The target was ribosome-binding factor A from the Parcubacteria group.

Target sequence: MNYRSERLTKVFEEELSRIIERELEFPGAIVTITSVQFSDKLEHANIGFSVFPSEKAEESLETLNENKFELRRTLAKKVTMKTMPQIDFKIDHGSENAAVVEKLLIDDNNK

Starting binder: SPDEDLSRAELIRLADKAIRLMDRISDDLKYGRYHGQSPEMLIRKARNYAEVLEMPEELMRQQ

This is the structural model for those sequences.
């Protein structure tokens, strides 16, 4: 088992979620990070997120994209990586209800 | 509309998340842990989470 890769992903996701919650506002919405997927050499991080209510999803994506360089800069201060990946955000649509519920259960149960 | 199909369990979990976030903000205000934010920004965020909680049934149908 590769604990370093899994641990890095978890720390990255947790810190990014915390930074987003603290530094950004999403009026009328709750934004939840649902996935982090790194490219092979950690040059890119593909970040999935869900938005409640779903009508706020595009607006939330715009807010995230407008701030992604500052989010990356702040994240680099909190997570030790040789090269901090570029951050790319995508909306988690079709499975967002099931994915959000399953992720909350996993985090709550420490699976 | 995808939100029209949220189950009761999903709504409860969203509410629980919103409440936990509001509790964190309350603690940050109480202990002066602003993390580069103004007190007004923290209060605005807590109000946002409360407002989202207040619209569950209408959000089921529209949003």
């Amino acid at each position: 088992m590769n604990y370093r890769s899994e641990r890095l992903t978890k720390v990255f996701e947790e810190e990014l979620s915390r930074i987003i919650e603290r530094e950004l506002e999403f009026p009328g919405a709750i934004v939840t990070i649902t996935s982090v997927q790194f490219s092979d050499k950690l040059e890119h991080a593909n970040i999935g997120f869900s938005v409640f209510p779903s009508e706020k999803a595009e607006e939330s994506l715009e807010t995230l994209n407008e701030n992604k360089f500052e989010l990356r800069r702040t994240l680099a201060k909190k997570v030790t990586m040789k090269t901090m990946p570029q951050i790319d955000f995508k909306i988690d649509h079709g499975s967002e209800n099931a994915a959000v519920v399953e992720k909350l259960l996993i985090d709550d149960n420490n699976k | 509309s995808p939100d029209e199909d949220l189950s009761r369990a999903e709504l409860i979990r969203l509410a629980d998340k919103a409440i936990r976030l509001m509790d964190r903000i309350s603690d940050d205000l109480k202990y002066g842990r602003y993390h580069g934010q103004s007190p007004e920004m923290l209060i605005r965020k807590a109000r946002n989470y409360a407002e989202v909680l207040e619209m569950p049934e209408e959000l089921m149908r529209q949003q």

All structures and binding outcomes here were computed, with no measurement behind them.

The first variant put isoleucine in place of Glu10 and asparagine in place of Met41 in the starting binder, the initial reference, which had no reliable pose from which to read contacts. Introducing the pair lowered predicted affinity. The variant's pose was also uncertain, so contacts could not explain the loss.

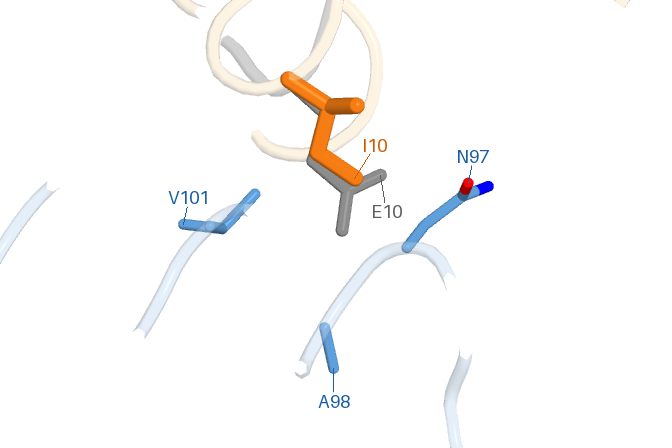
Isoleucine in place of binder Glu10, with the old side chain gray, the new one orange, and target Asn97, Ala98 and Val101 blue. In every panel, a dashed line is a polar contact in that particular model; the text counts only contacts that most of the models share.

Next came histidine in place of Leu21 in the binder's first helix and arginine in place of Val52 in its second, neither with assignable contacts. This variant led to a predicted affinity loss, and its position on the target remained unresolved.

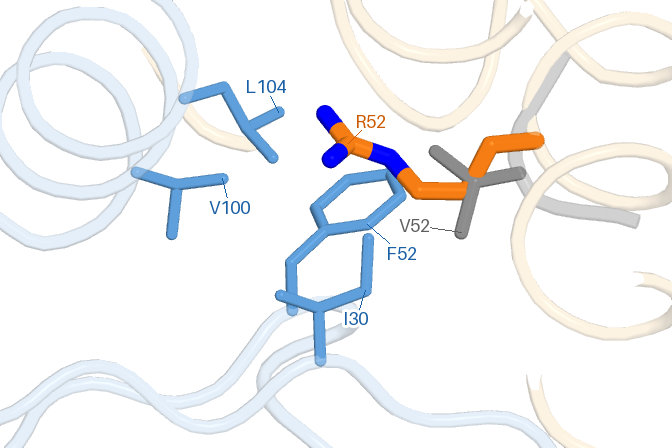
Arginine in place of binder Val52, with the old binder overlaid on the new pose beside target Ile30, Phe52, Val100 and Leu104.

Glutamine in place of loop residue Asp3 was paired with isoleucine in place of Asn48 in the second helix, again without known partners. Basically, the mutations pushed predicted binding downward. No dependable pose emerged to suggest why.

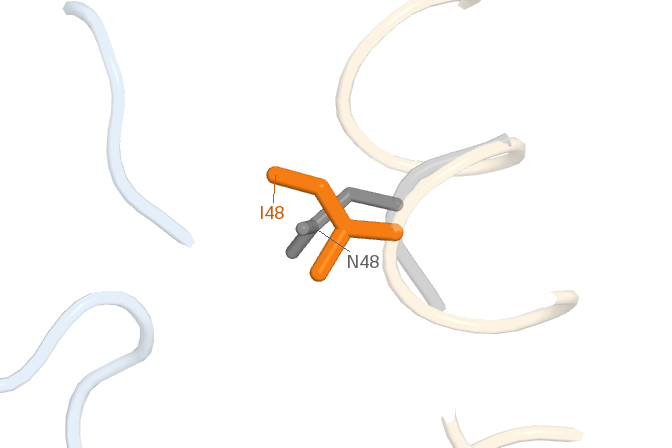
Isoleucine in place of binder Asn48, with the old binder overlaid on the new pose and no target residue near enough to draw.

Glutamates went in place of Arg44 and Lys45, second-helix neighbors with undefined contacts. Engineered into the reference, they loosened modelled binding. Two positive charges had become negative, but without a trustworthy pose the loss could not be tied to any target residue.

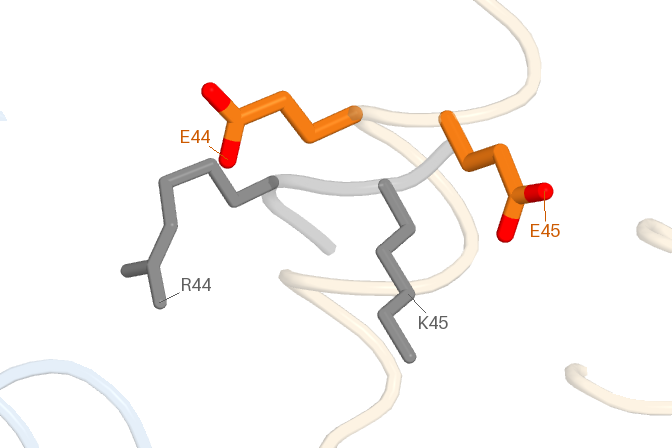
Glutamates in place of binder Arg44 and Lys45, with the old binder overlaid on the new pose and no target residue within drawing range.

Glutamate in place of Tyr49 and asparagine in place of Gln62 changed two more second-helix residues with no established partners. The effect on predicted binding was detrimental. The binder could not be placed reliably, leaving the cause open.

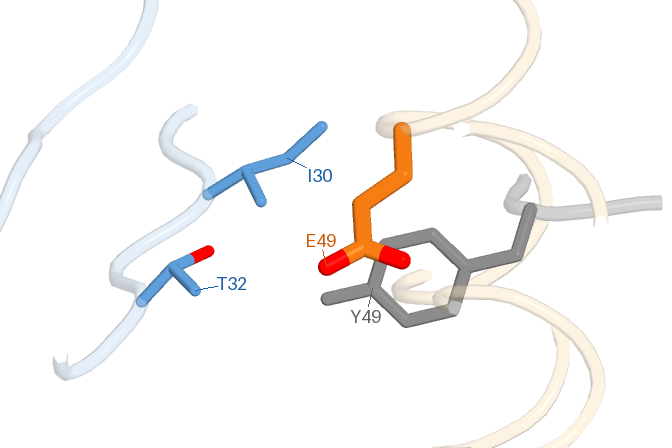
Glutamate in place of binder Tyr49, with the old binder overlaid on the new pose beside target Ile30 and Thr32.

The first helix, its contacts likewise undefined, received phenylalanine in place of Leu14, glutamine in place of Arg20 and glutamate in place of Leu21. Introducing these raised predicted affinity, and the variant became the reference. In a now credible pose, Phe14 rested against target strand residues Ile30, Ser50, Val51 and Phe52. Gln20 had no lasting contact, while binder Glu21 lay against target Glu21 despite their like charges. A broad ring covering a largely hydrophobic patch was the likeliest explanation, although no mutation was tested alone.

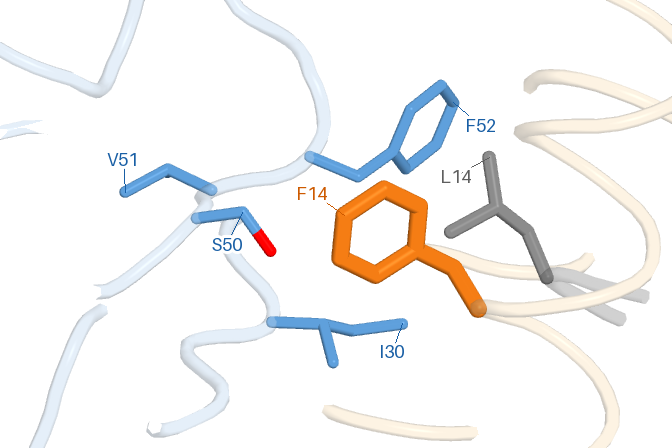
Phenylalanine in place of binder Leu14, with target Ile30, Ser50, Val51 and Phe52.

The next variant restored arginine in place of Gln20, which had no steady partner, and put lysine in place of Met41, which grazed target Arg22 and Glu25. The result was a predicted affinity gain, and both mutations were carried forward. Arg20 found no steady partner either, but Lys41 settled against target Glu25. A positive side chain near that acid may have helped, though no salt bridge appeared.

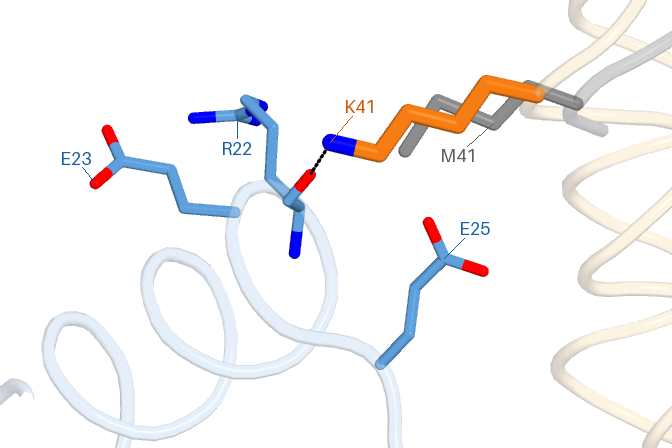
Lysine in place of binder Met41, with target Arg22, Glu23 and Glu25.

Leucine went in place of binder Glu21, which touched target Glu21, and glutamate in place of Arg24, which had no persistent contact. Together they pushed predicted binding sharply downward. Leu21 still touched target Glu21, but Glu24 brought a new negative charge near it, and binder Tyr49 lost its hydrogen bond to it. Either effect could have outweighed any relief of repulsion at binder position 21.

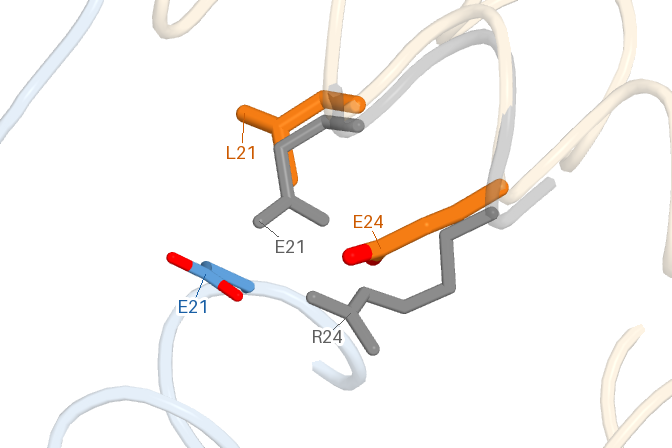
Leucine in place of binder Glu21 and glutamate in place of Arg24, with target Glu21.

Isoleucine in place of Phe14 came with alanine in place of Lys17 and glutamine in place of Asn48. Phe14 had covered the strand patch. Lys17 had formed a salt bridge with target Glu21, hydrogen-bonded to the Val31 backbone and leaned on Ile30 and Thr32. Asn48 had touched target Pro27 and hydrogen-bonded to the loop backbone at Phe26, Gly28 and Ala29. Built into the reference, the mutations greatly loosened modelled binding. No reliable pose survived, plausibly because the ring, the charge and the fit of the short amide were all disturbed at once.

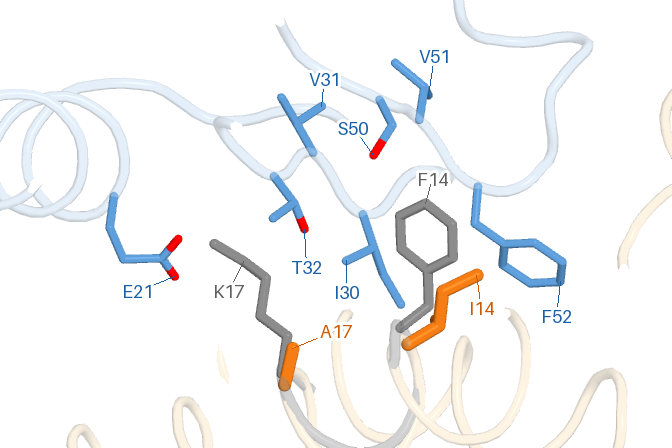
Isoleucine in place of binder Phe14 and alanine in place of Lys17, overlaid on the earlier pose with target Glu21, Ile30 to Thr32 and Ser50 to Phe52.

The second helix then took arginine in place of Asn48, alanine in place of Val52 and threonine in place of Leu53. Asn48 had held the target loop, Val52 had nestled against target Gly28, Ala29, Ile30 and Phe52, and Leu53 had no regular partner. The effect on predicted binding was strongly detrimental. The pose again became uncertain. Arginine was perhaps too long for the backbone hydrogen bonds, and alanine too small to fill valine's space.

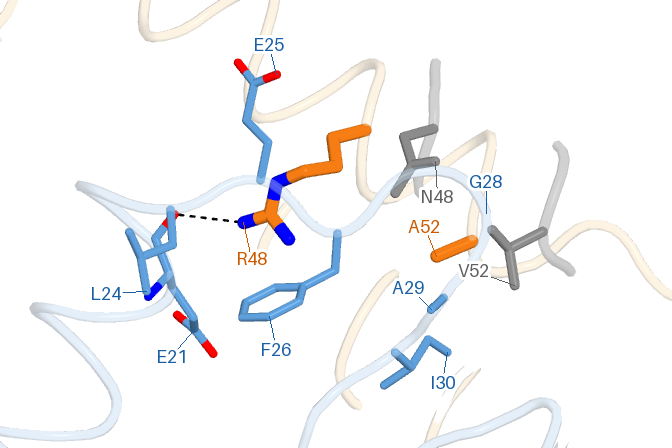
Arginine in place of binder Asn48 and alanine in place of Val52, with target Glu21, Leu24 to Phe26 and Gly28 to Ile30.

Another variant carried valine in place of Glu21, arginine in place of Lys41 and isoleucine in place of Val52. The old residues had touched target Glu21, Glu25 and the patch around Ile30, respectively. Introducing the three lowered predicted affinity. Val21 and Ile52 kept those partners, and Arg41 formed a salt bridge with target Glu25, but the pose shifted. Target Glu21 gained a salt bridge with binder Arg24 while losing its bridge to Lys17 and hydrogen bond to Tyr49. The new bridges apparently did not compensate for the rearrangement.

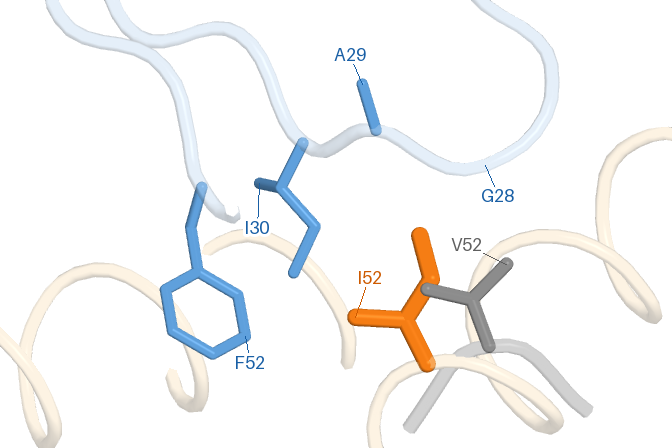
Isoleucine in place of binder Val52, with the old binder overlaid on the new pose beside target Gly28, Ala29, Ile30 and Phe52.

Arginine in place of Leu6, in the binder's opening loop, was combined with valine in place of Pro56 in the second helix. Neither old residue had touched the target consistently. This variant gave a large predicted affinity gain and became the reference. Arg6 formed a salt bridge with target Glu96 and a hydrogen bond to the Val51 backbone, while Val56 met target Phe52. Binder Pro2 and Asp5 now touched target Glu96 and Ala99, respectively, and binder Ser7 made a backbone hydrogen bond to target Ser95. Arginine probably anchored the loop while valine extended the hydrophobic contact, but their shares could not be separated.

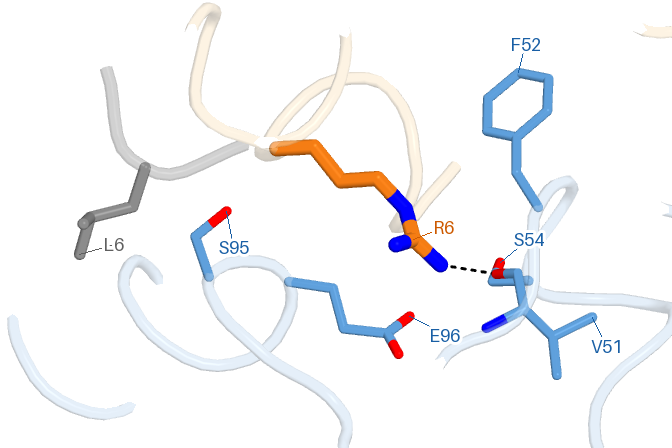
Arginine in place of binder Leu6, with the old binder overlaid on the new pose beside target Val51, Phe52, Ser54, Ser95 and Glu96.

Tyrosine went in place of Phe14, methionine in place of Lys17 and histidine in place of loop residue Gln37. Phe14 had covered the strand patch, now including target Thr32, Lys17 had bonded to target Glu21 and Val31, and Gln37 had touched target Arg22. Basically, the set drove predicted binding far downward. Tyr14 hydrogen-bonded to target Ser50 but packed only against Ile30 and Phe52, and Met17 kept lysine's packing without its polar bonds. His37 hydrogen-bonded to target Arg22 and Glu23, and binder Lys45 bridged to target Glu21, yet the opening loop lost packing on target Glu96 and Ala99. The added polar contacts seemed a poor exchange for those lost.

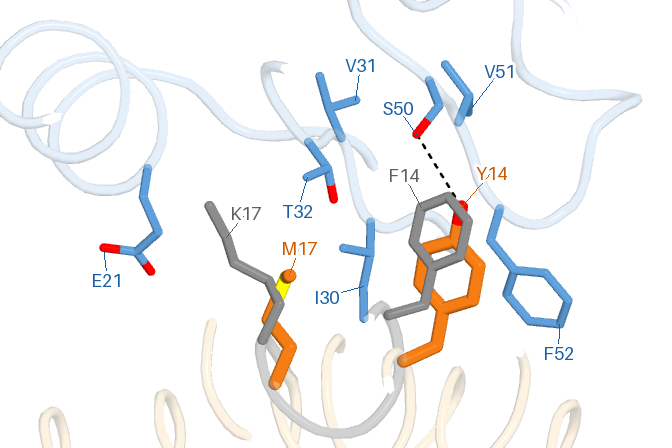
Tyrosine in place of binder Phe14 and methionine in place of Lys17, with target Glu21, Ile30 to Thr32 and Ser50 to Phe52.

Tyrosine in place of Arg24 accompanied asparagine in place of Tyr49. Arg24 had sat near the like charge of target Arg18, while Tyr49 had hydrogen-bonded to target Glu21 and rested on Ile30. Engineered into the reference, the pair loosened predicted binding. Tyr24 made no stable contact and Asn49 only brushed target Ile30, although binder Lys45 gained a hydrogen bond to the target Arg22 backbone. Asparagine was probably too short for either of tyrosine's roles.

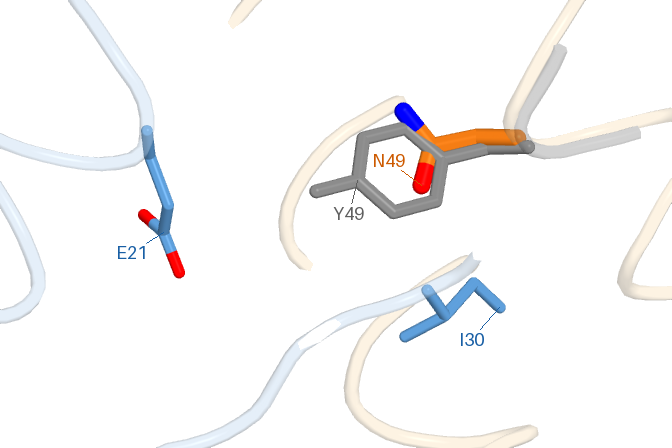
Asparagine in place of binder Tyr49, with target Glu21 and Ile30.

Isoleucine in place of Phe14, on the strand patch, was next paired with glutamate in place of Arg44, which had formed a salt bridge with target Glu25. The effect on computed binding was severely detrimental. Ile14 reached only target Ile30 and Phe52, and Glu44 had no steady partner. Binder Arg6 gained contact with target Phe52, but its loop lost contacts with target Ser95, Glu96 and Ala99. Reduced coverage and the missing bridge may both have contributed.

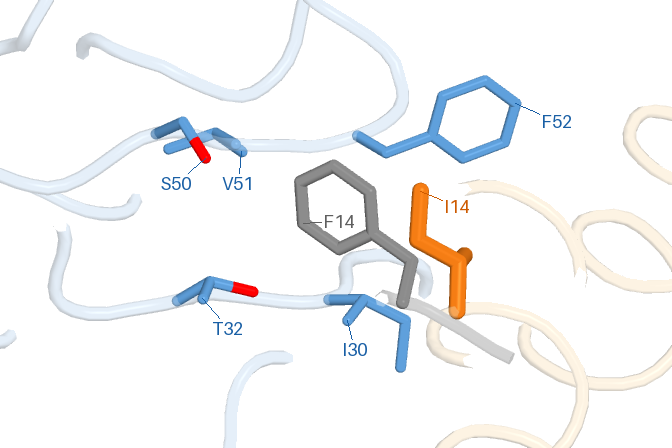
Isoleucine in place of binder Phe14, with target Ile30, Thr32, Ser50, Val51 and Phe52.

Threonine in place of Asp3 and aspartate in place of Ser7 came with leucine in place of Phe14 on the strand patch. Asp3 had lain along target Phe52, Pro53 and Ser54, hydrogen-bonding to Ser54, and Ser7 had bonded to target Ser95. Introducing these mutations lowered predicted affinity greatly. Thr3 and Asp7 held no lasting contacts, the loop's packing on target Glu96 and Ala99 disappeared, and Leu14 reached only target Ile30 and Phe52. The likely cost was a loosened loop together with a less covered patch.

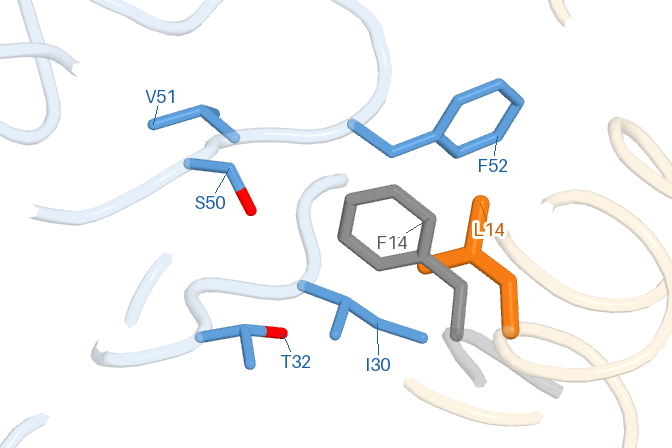
Leucine in place of binder Phe14, with target Ile30, Thr32, Ser50, Val51 and Phe52.

The best design overall differed from the start by Arg6, Phe14, Glu21, Lys41 and Val56. It had a confidently modelled interface and far better predicted binding.

Its sequence: SPDEDRSRAELIRFADKAIREMDRISDDLKYGRYHGQSPEKLIRKARNYAEVLEMVEELMRQQ

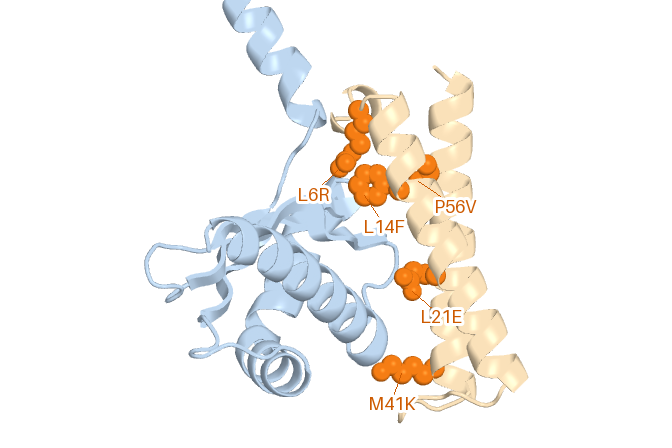
The whole complex, with the target pale blue, the binder pale orange and side chains that differ from the start as orange spheres.

The predictions favored a hydrophobic center over target Ile30 and Phe52, with phenylalanine at binder position 14 and valines at 52 and 56. Around it, they favored arginine at 6 for target Glu96, lysine at 17 and tyrosine at 49 for target Glu21, and positive side chains at 41 and 44 near target Glu25. Asparagine at 48 suited the target's loop backbone, while aspartate at 3 and serine at 7 met target Ser54 and Ser95. Because mutations came in groups, these preferences remained inferences. The predictions argued against aliphatic residues or tyrosine at binder position 14, uncharged residues at 17, acids at 24 or 44, shorter side chains at 49, and any of the tested replacements for Asn48 or Val52.